The target is a DUF2382 domain-containing protein from Eubacteriales.

Target sequence: MENERQLTEYEQKEIEAAKLAKQELELSFYSPMFAGIAKDIDRAVKNSTANVYDEEFEEATIAITIKISCEEKEATKTIESGNGSNAKIAVYKAPRIKHRVTAKLVQKDTTDGDVTYTTHELVEEGGKLIAKPLQQAQISIEELEVVDQSEDKEKPESRAQMNVDEVIKNNKDELEA

Starting minibinder: SSEDIIFRFILKITKEKFEDFKEKFSDLEQTKKFFDKPFGKMLKGKDPDDVEDSTIIFSYSDEDFDEDFDEDEEEE

Computed backbone of the complex, before any changes:
Amino acid sequence: MENERQLTEYEQKEIEAAKLAKQELELSFYSPMFAGIAKDIDRAVKNSTANVYDEEFEEATIAITIKISCEEKEATKTIESGNGSNAKIAVYKAPRIKHRVTAKLVQKDTTDGDVTYTTHELVEEGGKLIAKPLQQAQISIEELEVVDQSEDKEKPESRAQMNVDEVIKNNKDELEA
Amino acid sequence: SSEDIIFRFILKITKEKFEDFKEKFSDLEQTKKFFDKPFGKMLKGKDPDDVEDSTIIFSYSDEDFDEDFDEDEEEE
């Protein structure tokens, strides 16, 4: 029988679905069950790679989650017996596959600093680290020209803040988002 | 009760590894090939009736993963 008329995409998909419904399918990336997952991953990788290549972003991270579970379902089957028919309920486990593809693109603007305070010595006093002025040059002028109680580069209002403790202890507020 | 199997794959794309990613993910067939073997190995011996909740993480990066993308969102 030849009905090779032009099939619409809808009709062609229905025919393929009917064929698949009768096939044993493996759980693999080559299986039709995973075609959408593979396609979504491929798209995310290509898009993220292009974004990193164009130097808009320093890096990309793609997280892929595939969740496979079994859902209990009921199917009603009519069983013919003699002249009567009976409905029977069968319970079965249908496969359920969920996926998620997430791409994170990172654009970083890093500023570095490197300062050595050659006028100070790092010492421990009372279990606390302190930068003490070197004594070698202070023997005769210490009584009036005490090295400033700090290298005063702070904002006026926060002059007494101990940024050393803040840096050593919790570091920046990049602790978590 | 039903139990879930969760597979997680983490890919980190950097400029240093750009050419490697282009080669391994050059088309859909290469993408399938890359994931199918580790996925199939992790499924080996699993029984739908004996499946326990598990999370399998496969990383294609030398660096530690420093952020979790897969936050469970509220169920729809």
């Amino acid at each position: 029988m030849e009905n090779e008329r032009q099939l619409t995409e809808y009709e062609q998909k229905e025919i393929e679905a009917a064929k698949l419904a009768k096939q044993e399918l493996e759980l693999s990336f080559y299986s039709p069950m995973f075609a959408g997952i593979a396609k979504d991953i491929d798209r995310a990788v290509k898009n993220s790679t292009a974004n990193v290549y164009d130097e808009e972003f320093e890096e990309a991270t793609i997280a892929i989650t595939i969740k496979i579970s079994c859902e209990e379902k009921e199917a009603t089957k009519t069983i013919e017996s003699g002249n009567g028919s009976n409905a029977k309920i069968a319970v079965y486990k249908a496969p359920r596959i969920k996926h998620r593809v997430t791409a994170k693109l990172v654009q970083k603007d890093t500023t570095d600093g490197d300062v050595t305070y050659t006028t100070h010595e790092l010492v421990e006093e009372g279990g606390k680290l302190i930068a003490k002025p070197l004594q070698q040059a202070q023997i005769s002028i210490e009584e009036l020209e005490v090295v400033d109680q700090s290298e005063d580069k702070e904002k006026p209002e926060s002059r007494a803040q101990m940024n050393v403790d803040e840096v050593i202890k919790n570091n920046k507020d990049e602790l978590e988002a | 009760s039903s139990e879930d199997i969760i597979f997680r794959f983490i890919l980190k794309i950097t400029k240093e590894k750009f050419e490697d990613f282009k080669e391994k993910f050059s088309d859909l067939e290469q993408t399938k090939k890359f994931f199918d073997k580790p996925f199939g190995k992790m499924l080996k011996g699993k029984d739908p009736d004996d499946v326990e909740d598990s999370t399998i993480i496969f990383s294609y990066s030398d660096e530690d993963f420093d952020e979790d993308f897969d936050e469970d969102e509220e169920e729809e």

All structures and effects on binding here are a prediction model's estimates, not measurements.

Problem: What does L28→I/E67→Q do to the starting binder, our baseline?

Solution: The mutant is predicted to be neutral. In the binder's second helix, I28 keeps leucine's contacts with target A38 and D42 and adds K39. Binder position 67 stays off the interface. Neither edit is kept.

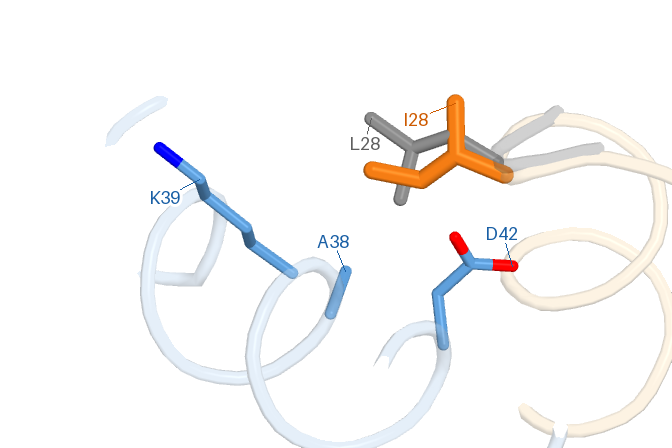
L28→I beside target A38, K39 and D42, with the old side chain gray, the new one orange and target residues blue. Here and below, any dashes link polar atoms that lie close in one sampled model; only those that persist from model to model count as bonds in the text.

Problem: How does I10→E/D36→N fare?

Solution: It ranks about the same, and the baseline stays. Binder strand position 10 only grazes the target. Like aspartate, binder N36 hydrogen-bonds to the backbone of target F29 and lies against Y30, suggesting the charge is dispensable, although the binder settles somewhat differently.

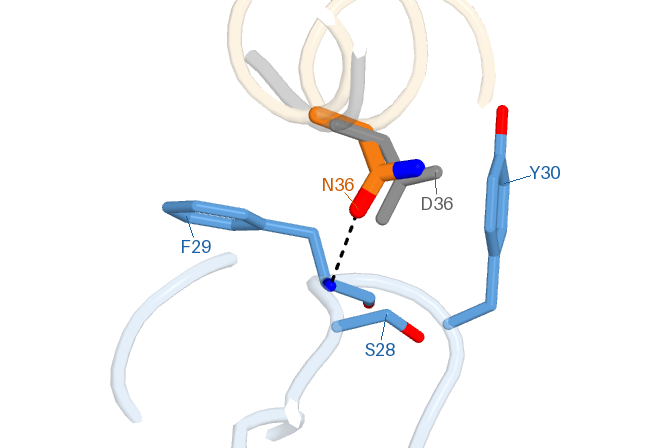
D36→N with target S28, F29 and Y30.

Problem: What happens with the loop edits S2→R/T14→L?

Solution: They are expected to hurt badly. The model can no longer place the binder reliably. Binder S2 has no lasting target contact and T14 only brushes target V52, E58 and E59, so contacts offer little explanation.

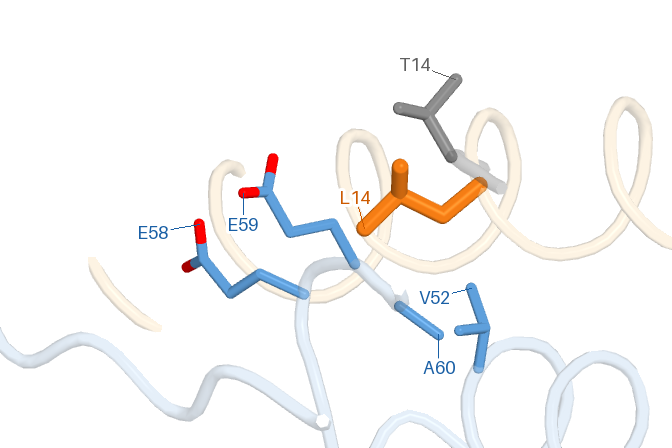
T14→L overlaid on the baseline pose, near target V52, E58 and E59.

Problem: And T14→M/T31→H?

Solution: This mutant ranks far worse, again without a dependable pose. In the baseline, binder T31 rests against target I41 and hydrogen-bonds to D42, where a histidine ring may not fit. However, both mutants that replace binder T14 fare poorly, so either edit could be responsible.

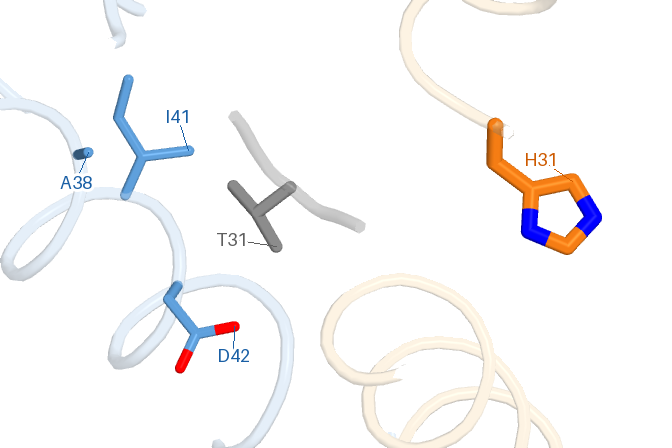
T31→H overlaid on the baseline pose, near target A38, I41 and D42.

Problem: What is the effect of I5→L/F9→V/L28→E?

Solution: The mutant is more likely to bind, by the model, and becomes the baseline. Binder L5 and V9 preserve backbone hydrogen bonds to target I68 and I64, pairing strand with strand. Valine suits strands and still touches I64, while binder F7 gains target F29 and binder L11 gains I64. Binder E28 trades target A38 for K39, a plausible charge match, though acidic D42 is also close. No edit can be credited alone.

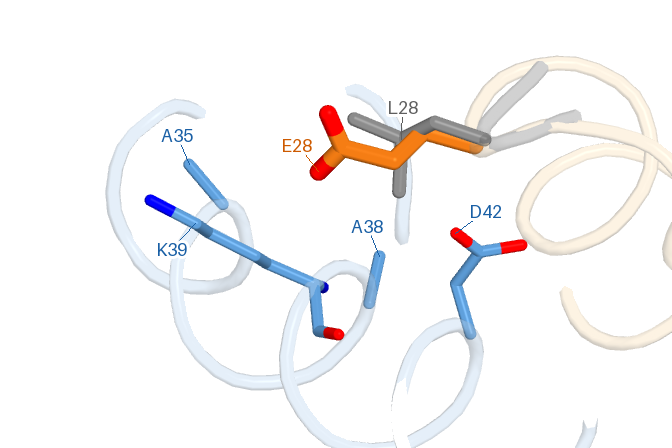
L28→E among target A35, A38, K39 and D42.

Problem: How does K32→A/G40→K/D64→N compare with this baseline?

Solution: It is predicted to be strongly deleterious. Shortening binder K32 loses target A38 while retaining F29 and Y30. Binder K40 adds a salt bridge to target E26 and touches S28, apparently without compensating. Binder position 64 has no persistent target contact either way.

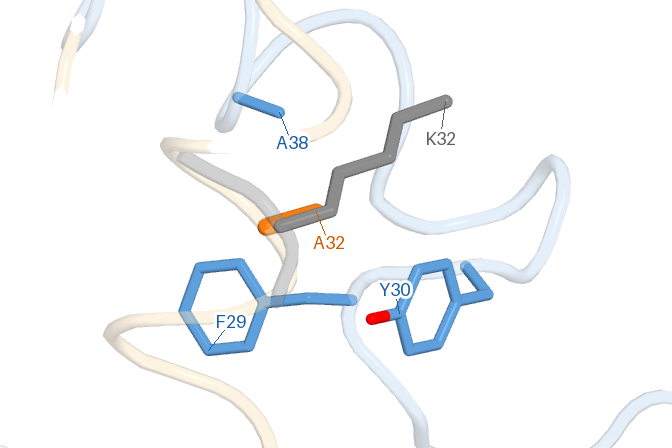
K32→A beside target F29, Y30 and A38.

Problem: What about K32→A/G40→K alone?

Solution: It ranks worse, though less severely. Binder A32 now touches only target Y30, and binder K40 again pairs with target E26. Lysine's long hydrocarbon stem at 32, or glycine's compactness at 40, may matter. The milder drop suggests D64→N carries a cost that contacts don't reveal.

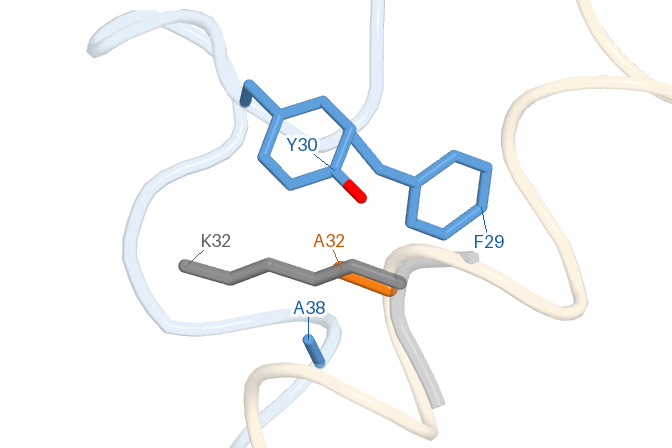
K32→A with target F29, Y30 and A38.

Problem: What do the phenylalanines in D4→F/K33→F do?

Solution: A much weaker binder is expected. Binder D4 gives up its salt bridge to target K67, and F4 meets target I68 and S69 instead as the binder repositions. Binder position 33 merely skims target Y30 throughout. The lost charge pair is one possible cause.

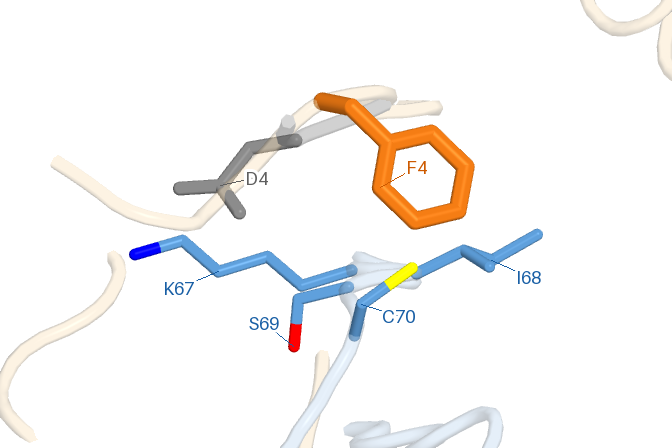
D4→F near target K67, I68 and S69.

Problem: How does the model treat I13→V/F39→L?

Solution: The mutant ranks far worse, and its placement becomes uncertain. Binder I13 ends the paired strand against target I62, while binder F39 nestles among target L27, S28, F29, F34 and I68. Both replacements are smaller and could leave hydrophobic space unfilled.

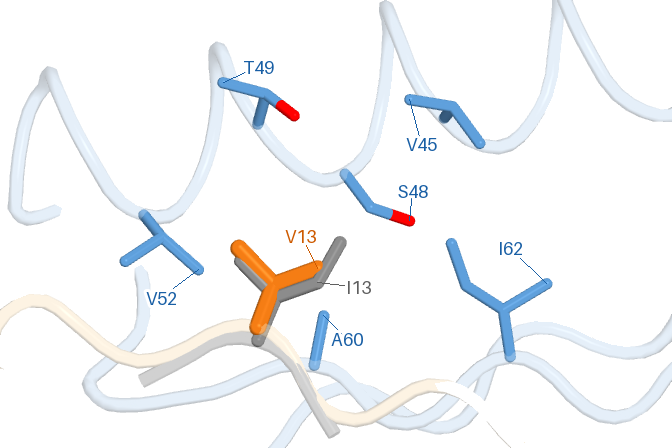
I13→V amid target V45, T49, V52 and I62.

Problem: What comes of I6→S/I13→W?

Solution: These edits are expected to hurt considerably. Binder W13 keeps the backbone bond to target A60 and reaches V45 and T49, but binder V9 and L11 lose side-chain contact with target I64. The large ring may disturb the strand's seating. Binder position 6 hardly engages the target, though serine could weaken the strand itself.

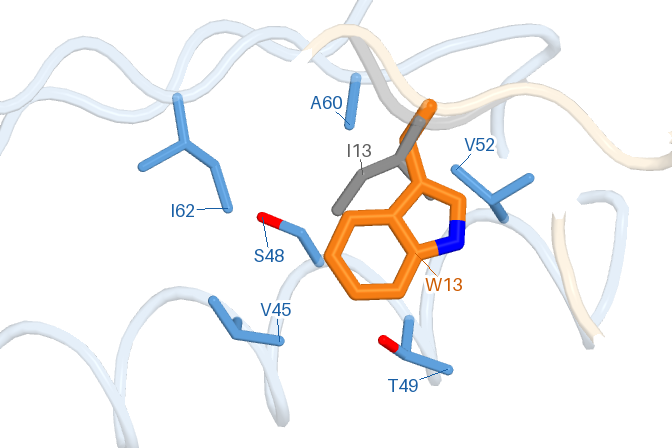
I13→W amid target V45, T49, A60 and I62.

Problem: Where does L11→I/I13→L/L43→V land?

Solution: Binding is far less likely, by the model, which finds no trustworthy arrangement. In the baseline, binder L11, I13 and L43 touch target I64, I62 and L27, respectively. All stay hydrophobic, so branching and reach probably matter.

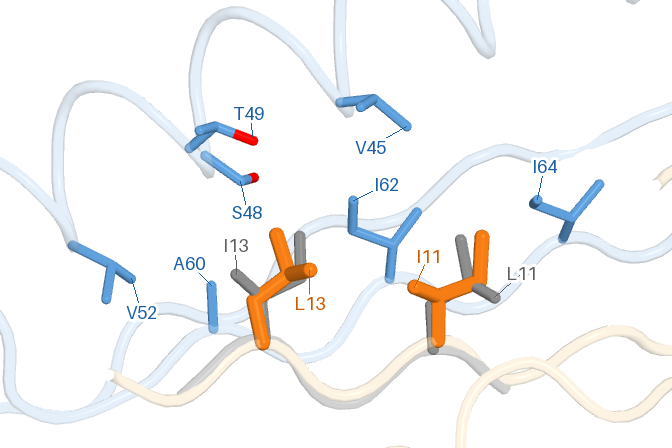
I13→L and L11→I near target V45, I62 and I64.

Problem: What is predicted for I13→M/D27→F?

Solution: The pair is strongly deleterious in the model, leaving the pose unresolved. Binder loop residue D27 only grazes target D42 and K46, polar company for a phenylalanine. Valine, tryptophan, leucine and methionine at binder position 13 all accompany large drops. This suggests isoleucine's shape fits best against target I62, although none is tested alone.

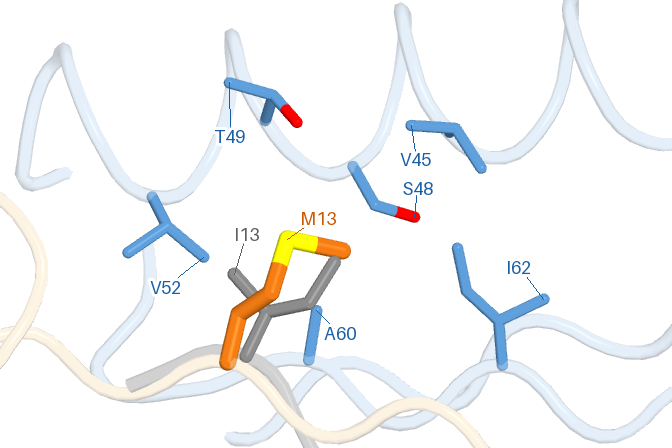
I13→M among target V45, T49, V52 and I62.

Problem: How does F18→A/E19→K, in the binder's first helix, turn out?

Solution: A stronger binder is expected, and it becomes the baseline. Binder A18 touches target V52 and Y53, whereas phenylalanine touched T49 and Y53. Binder K19 reaches Y53, which glutamate did not. Binder I13 also gains target S48, T49 and V52. Removing the ring may let the target helix sit closer, but the two edits aren't separated.

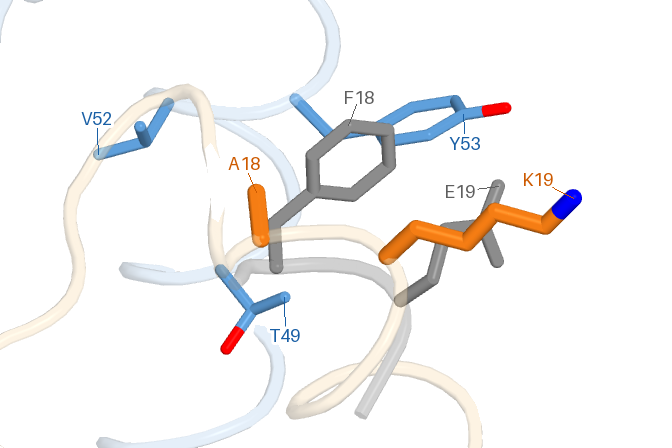
F18→A and E19→K facing target T49, V52 and Y53.

Problem: What does L11→A/F21→Y change?

Solution: It ranks worse than the updated baseline. Binder A11 keeps its backbone bond to target I62 but loses the side-chain contact, and binder V9 loses target I64. Binder position 21 remains marginal beside target T49. Strand pairing seems to need hydrophobic bulk as well.

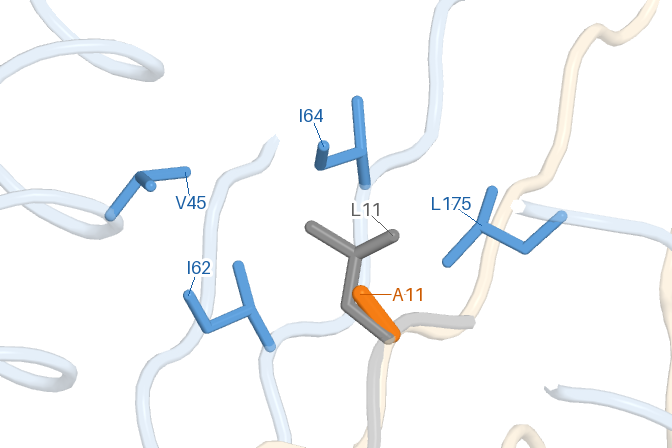
L11→A near target V45, I62 and I64.

Problem: How about F7→H/D36→N?

Solution: The prediction is strongly deleterious. Binder H7 holds on to target I66 but loses F29, while binder N36 keeps aspartate's contacts. Since D36→N appeared in a neutral mutant on the starting baseline, the polar histidine in a hydrophobic spot is the likelier cause.

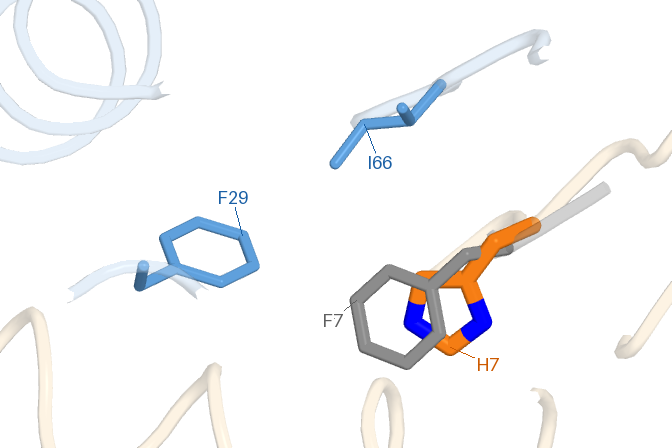
F7→H beside target F29 and I66.

Problem: What follows from E3→D/E29→Q/E76→Y?

Solution: The mutant is predicted to be neutral and is not kept. Binder position 3 brushes target I68 as before, binder position 29 loses a faint touch with target Y30, and the binder's last residue stays clear. These peripheral sites seem tolerant.

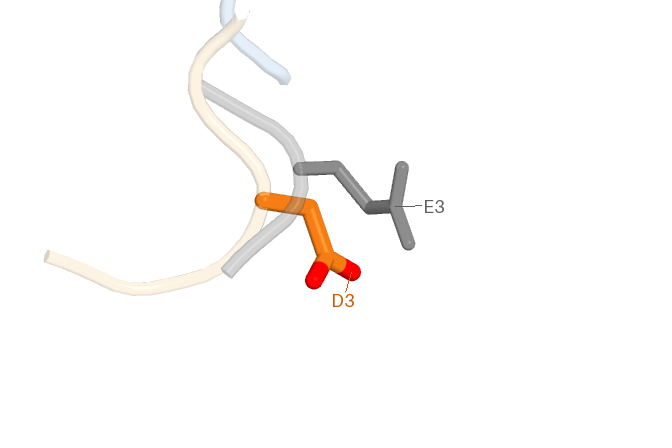
E3→D, with no target residue close enough to draw.

Problem: What is the result of R8→N/D27→L/D66→N?

Solution: It ranks far worse. Binder N8 gains a hydrogen bond to target T65, and binder L27 meets target A38 and D42. But binder N66 loses aspartate's salt bridge to target K67, and binder F7's ring leaves target F29 and I66 for I68. Those losses may outweigh the gains.

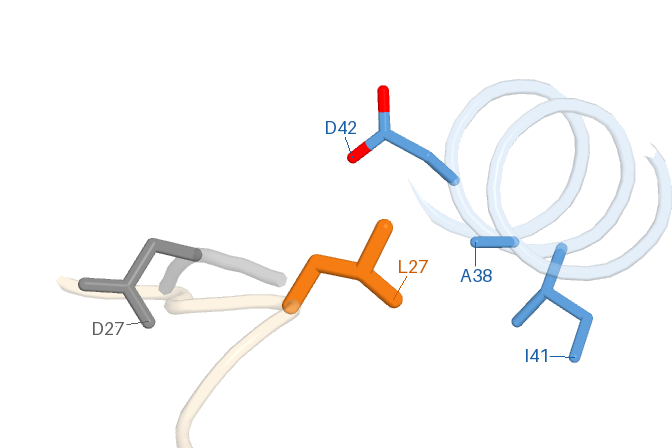
D27→L near target A38, I41 and D42, with the baseline binder overlaid on the new pose.

The best design carries I5→L/F9→V/L28→E and F18→A/E19→K. It ranks better than the start, with a confidently modelled interface.

Final sequence: SSEDLIFRVILKITKEKAKDFKEKFSDEEQTKKFFDKPFGKMLKGKDPDDVEDSTIIFSYSDEDFDEDFDEDEEEE

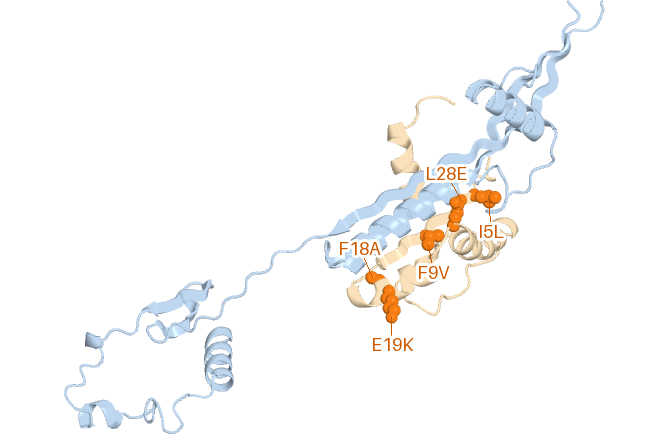
The final complex, with the target pale blue, the binder pale orange and side chains that differ from the start as orange spheres.

The predictions favor a binder strand paired with target A60 through I68, with hydrophobic side chains at alternating positions: leucine at 5, phenylalanine at 7, valine at 9, leucine at 11 and isoleucine at 13. Against target V52 and Y53, they favor a small residue at binder position 18 together with lysine at 19.

In the binder's second helix, F35 and F39 cover the hydrophobic patch around target F29, while K32 lies against target Y30. Binder T31 hydrogen-bonds to target D42, and binder position 36 bonds to the target F29 backbone as either aspartate or asparagine. Acidic binder residues D4 and D66 complement target K67.

The predictions argue against replacing binder I13 or T14, shrinking L11, making F7 polar or removing the acids facing target K67, though these lessons all come from combined edits. New contacts alone are a poor guide, since several mutants gain them and still rank worse.